# Mutational analysis of a nanobody against a Brevundimonas BLUF protein

The target was a BLUF domain-containing protein from an unclassified Brevundimonas.

Target sequence: MYRLIYVSDARGAAGANLFVLADILGASERNNRRDRLSGVLVQHDGRFLQQLEGARVDLDRLMGRLRVDPRHGDIRVLHDAPIAARTMHWPMAHPPLTPALKAFMIAPDPAIGAARVPEMLREAAAALPAAA

Starting nanobody, numbered sequentially along the chain: EVQLQASGGGLVQAGGSLRLSCAASGSGFRVLVMAWYRQSPGKERELVAKSFEDATEYADSVKGRFTISNDAAKNTVDLQMNSLKPEDTAVYYCNARAYVRGGSDLSLNDVWGQGTQVTVSS

All structures, and every judgement that a mutation strengthened, weakened or preserved binding, came from computation rather than measurement.

(1) The first trial introduced L108P into the binder's CDR3, where the leucine had rested against target E29. With this mutation applied, predicted binding was reduced, and the starting design remained the current lead. The variant could not be placed reliably on the target. Proline restricts the backbone and lacks an amide hydrogen, so it may have distorted the loop as well as removing the leucine contact.

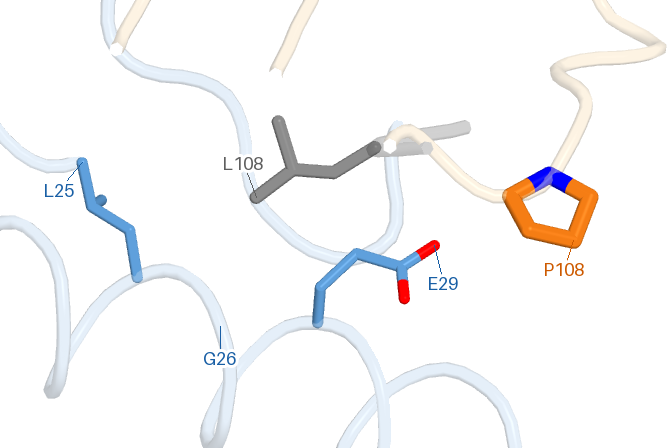
L108P overlaid on the earlier pose near target L25, G26 and E29, with the old side chain gray, the new one orange and target residues blue. These views use one predicted model apiece and draw its polar contacts as dashes; some don't hold up in repeat predictions, and the text doesn't count them.

(2) F52P/Y99F changed two aromatic residues of the binder. F52, in CDR2, had contacted L18, F19, L21 and A22 on a target helix. Y99, in CDR3, had lain against target A93 and H94 and hydrogen-bonded to the backbone of M92 and H94. The variant was predicted to perform far worse than the current lead and was discarded. No dependable model of the complex emerged. Loss of the ring at 52 or of the hydroxyl at 99 could have been responsible, but the trial did not separate them.

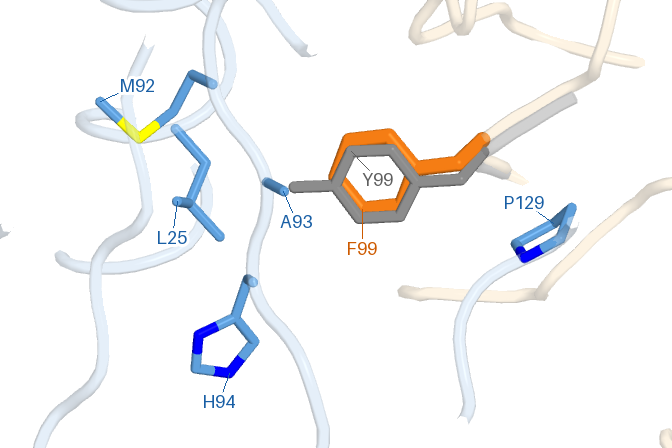
Y99F overlaid on the earlier pose, with target L25, M92, A93, H94 and P129.

(3) F52R/G102R replaced the same helix-facing phenylalanine, together with a CDR3 glycine that had no consistent target contact. The result was expected to be an inferior binder and was not kept. R52 still touched target L18 and F19 and hydrogen-bonded to the L18 backbone, but it no longer reached L21 or A22, while R102 found no steady partner. Binder E53 lost its hydrogen bond to target H94. New contacts elsewhere, including a salt bridge from binder R97 to target D23, apparently did not compensate. A charged group probably suited the nonpolar helix face poorly, although G102R may also have contributed.

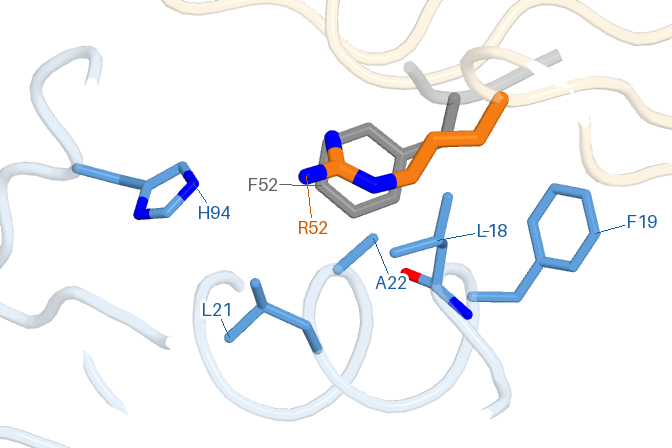
F52R beside target L18, F19, L21, A22 and H94.

(4) F52Y added a hydroxyl to the binder ring that lay against target L18, F19, L21 and A22. Predicted affinity went down, and phenylalanine was retained. The variant's binding mode was uncertain, but the site plausibly had little room, or no hydrogen-bonding partner, for a polar group at the tip of the ring.

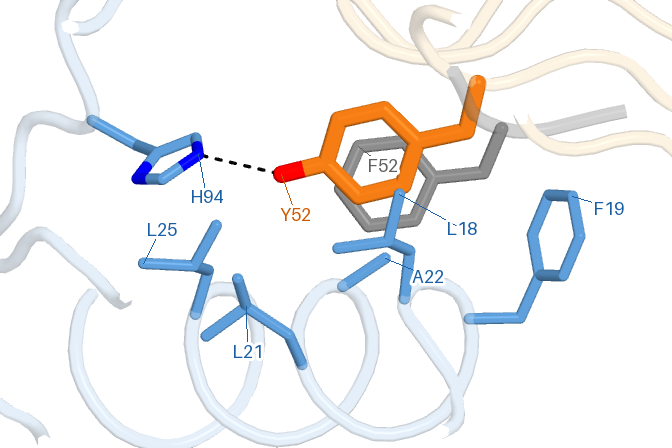
F52Y among target L18, F19, L21, A22, L25 and H94.

(5) F52N exchanged that ring, with its contacts along the target helix, for a small amide. With F52N applied, modelled binding was greatly reduced, leaving the current lead unchanged. No convincing arrangement of the complex was found. Asparagine is both shorter and more polar than phenylalanine, so it presumably could not cover the hydrophobic patch.

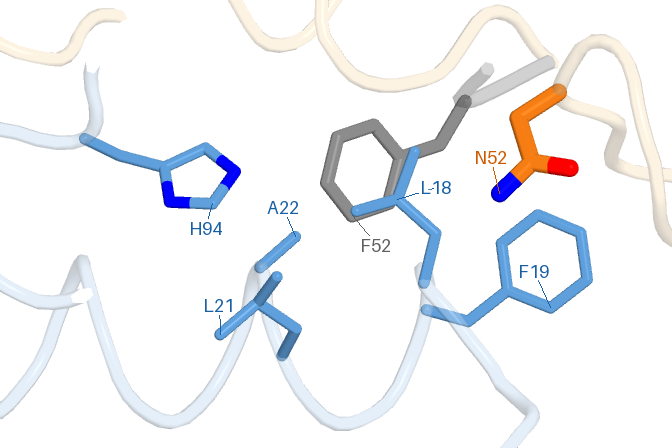
F52N with target L18, F19, L21, A22 and H94.

(6) S51A removed the hydroxyl from a CDR2 serine that had only grazed target F19. In the predictions, the variant performed on par with the current lead, and it was not adopted. Alanine made the same marginal contact, which suggested that the hydroxyl contributed little.

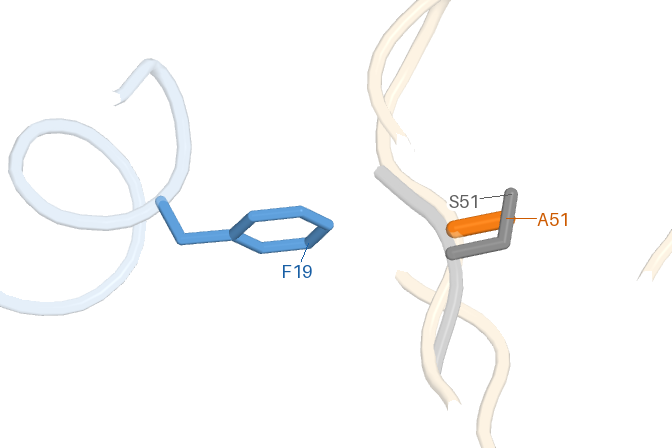
S51A next to target F19.

(7) F52L/R101Y altered the helix-facing phenylalanine and a CDR3 arginine that had touched target A131. The variant was computed to be a roughly equivalent binder, so the current lead stood. L52 contacted target L18 and F19 only, Y101 lay against A130, and binder L32 picked up target A22. The hydrogen bonds from binder E53 to target H94 and from binder Y99 to the target M92 backbone were lost. Leucine may have preserved enough nonpolar contact at position 52, although a cost there could have been offset by R101Y.

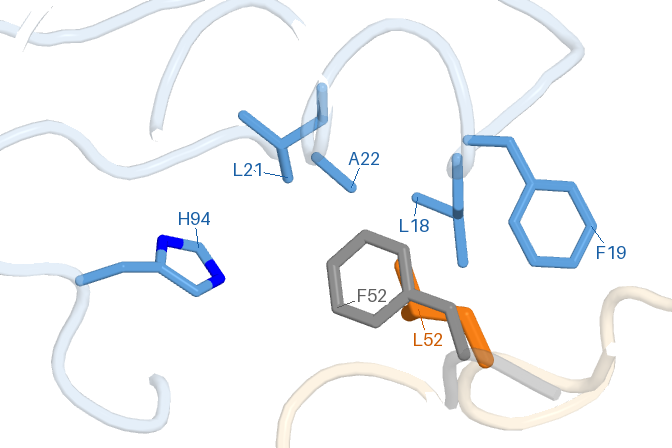
F52L with target L18, F19, L21, A22 and H94.

(8) E53W replaced a CDR2 glutamate that had leaned on target L18 and hydrogen-bonded to target H94. Predicted affinity fell sharply, and the mutation was dropped. The variant had no well-defined position on the target. Removal of the carboxylate that engaged the histidine was a likely cause, perhaps compounded by the bulk of the indole.

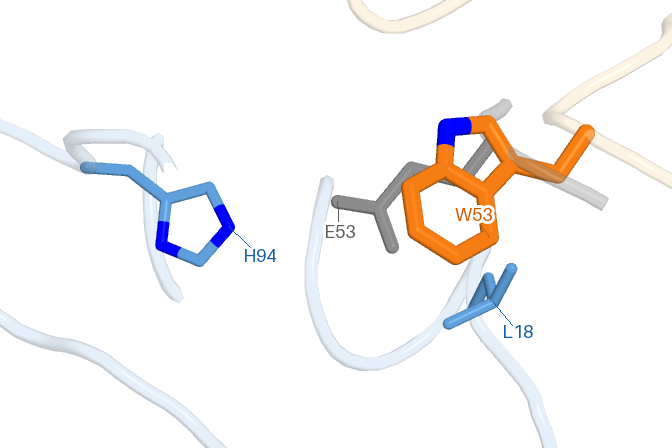
E53W near target L18 and H94.

(9) E53V put a small, branched, nonpolar side chain in place of the same glutamate beside target L18 and H94. With E53V applied, binding was predicted to be much weaker, and glutamate was kept. Again the complex could not be modelled with confidence. Since small and large hydrophobic replacements both fared badly, loss of the glutamate's polar character seemed a better explanation than size.

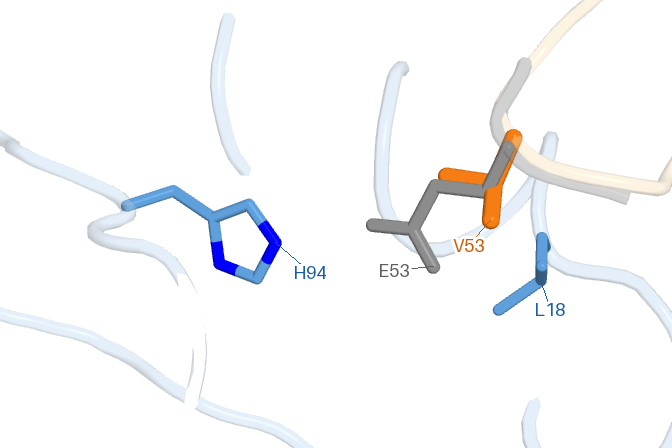
E53V overlaid on the earlier pose near target L18 and H94.

(10) F29L changed a CDR1 phenylalanine that had made only glancing contact with target P129. The variant performed worse than the current lead in the calculations and was set aside. It gave no trustworthy pose, and so slight an original contact did not explain the result. The ring may instead have supported the conformation of CDR1.

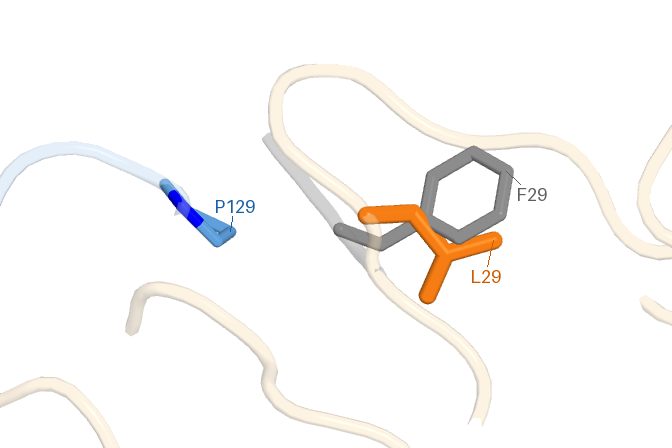
F29L near target P129.

(11) R101L substituted leucine for the CDR3 arginine that had rested on target A131. With R101L installed, the nanobody was predicted to be a superior binder, and it became the current lead. L101 lay against target P129 and A130, near the end of the chain. Their side chains offer no partner for a positive charge, so a compact hydrophobic residue probably matched them better.

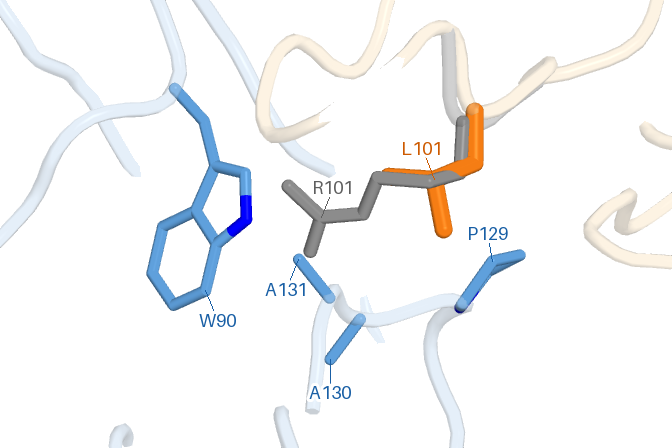
R101L with target W90, P129, A130 and A131.

(12) F52Y/S107T was made in the design carrying L101. Binder F52 had contacted target L18, F19, L21 and A22, whereas S107 in CDR3 had merely brushed target E29 and R33. Predicted affinity dropped steeply, and neither mutation was retained. No reliable contacts could be assigned. The result agreed with that of F52Y alone, but the larger loss could not be attributed to S107T, because the parent design also differed.

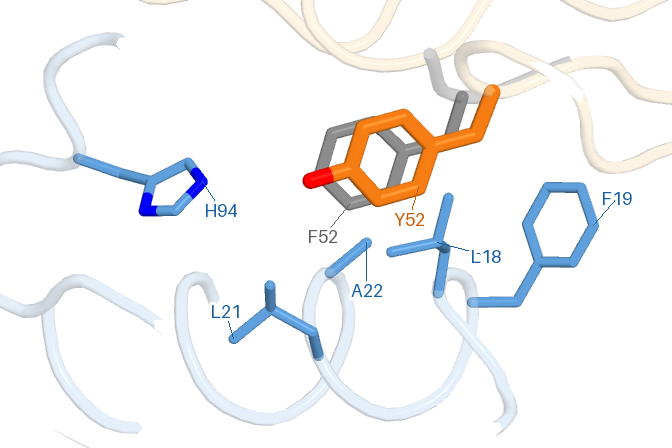
F52Y beside target L18, F19, L21, A22 and H94.

(13) V33I lengthened a CDR1 side chain that had been in faint contact with target F19 and A22. With V33I applied, modelled binding was about maintained, and the current lead kept its valine. Isoleucine touched the same residues just as lightly, suggesting that the extra carbon buried little surface. New contacts from binder R30 to target A127 and from binder L32 to target H94 brought no evident benefit.

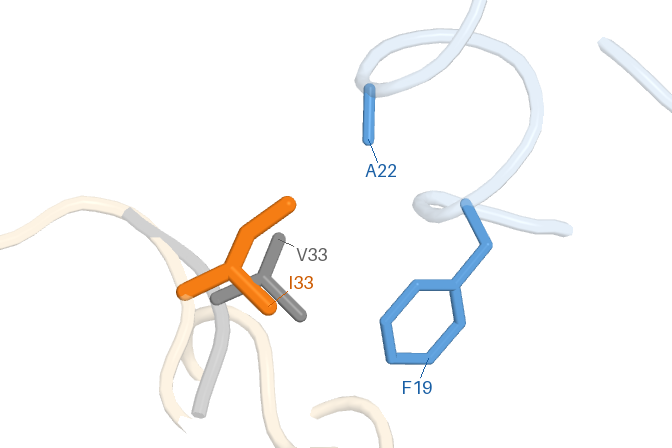
V33I near target F19 and A22.

(14) E57W/Y99L replaced a CDR2 glutamate that had lain against target F19, and the CDR3 tyrosine that had touched target A93 and H94 and hydrogen-bonded to the M92 and H94 backbone. The variant was predicted to perform far better than the current lead and took its place. The binder shifted on the target. W57 kept the contact with F19, while L99 gave up the hydrogen bonds and nestled among target L25, E29, W90, M92 and A93. Binder R30 left target P96 and P129, lay against W90 and L128, and gained a hydrogen bond to the H94 backbone; binder E53 lost contact with target L18. An indole probably complemented F19 better than a carboxylate, and leucine may have allowed a closer fit between the target's helix and loop. Neither mutation was tested alone, so the gain belonged to the pair.

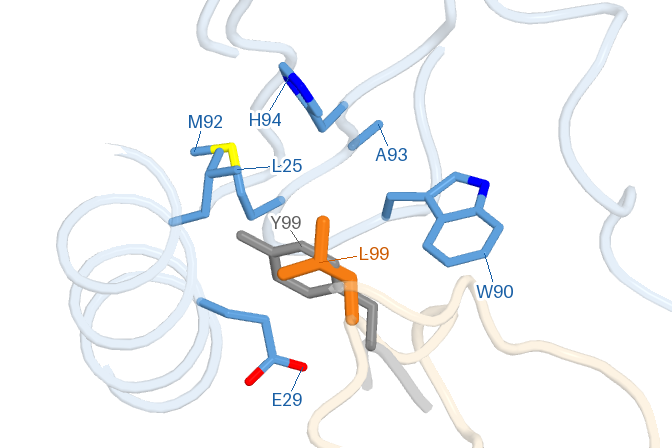
Y99L, with the old binder overlaid on the new pose, among target L25, E29, W90, M92, A93 and H94.

(15) S51V/G102D changed the CDR2 serine at the edge of target F19 and the CDR3 glycine, whose backbone now hydrogen-bonded to that of target H89. The variant was expected to be a markedly inferior binder and was rejected. Its placement on the target was unresolved. Valine may have crowded a site that had accepted alanine, or aspartate may have disfavored a backbone conformation open to glycine; the two effects could not be distinguished.

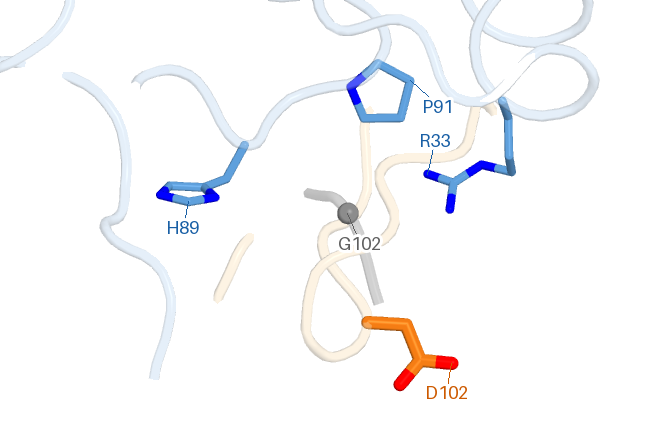
G102D overlaid on the earlier pose, with target R33, H89 and P91.

The best design overall came from trial 14 and carried E57W/Y99L/R101L. Its predicted binding was far better than that of the starting nanobody, although the modelled interface was only moderately certain.

Final sequence: EVQLQASGGGLVQAGGSLRLSCAASGSGFRVLVMAWYRQSPGKERELVAKSFEDATWYADSVKGRFTISNDAAKNTVDLQMNSLKPEDTAVYYCNARALVLGGSDLSLNDVWGQGTQVTVSS

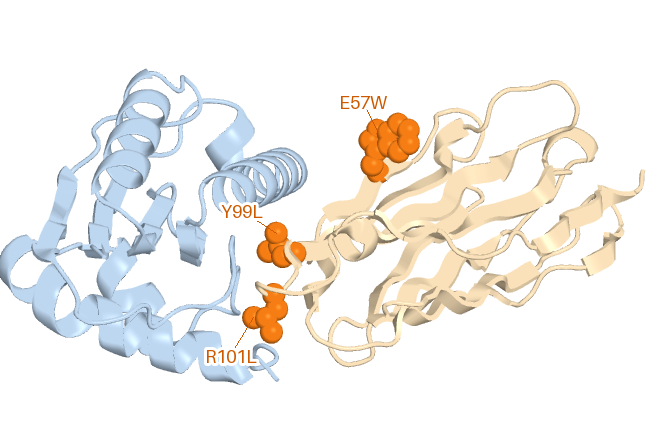
The final complex, with the target pale blue, the binder pale orange and the E57W/Y99L/R101L side chains as orange spheres.

Taken together, the predictions favored nonpolar coverage of the target helix from L18 to L25. Binder F52 sat at the center of this patch, with K50, A55 and W57 around target F19 and binder L32 on target L25. In CDR3, they favored leucine at 101, which finally lay against target H89, W90 and A131, and leucine at 99, bridging helix and loop, when accompanied by tryptophan at 57. Hydrogen bonds completed the interface: binder E53 and R30 engaged target H94, the binder G102 backbone met that of target H89, the binder V100 backbone engaged target E29 and R33, and binder N109 also bonded to E29. The predictions disfavored polar side chains at 52, even tyrosine, hydrophobic replacements for E53, leucine at 29 and proline at 108. Proline at 52, valine at 51, threonine at 107 and charged residues at 102 appeared only in unfavorable pairs, so the case for avoiding each was less certain.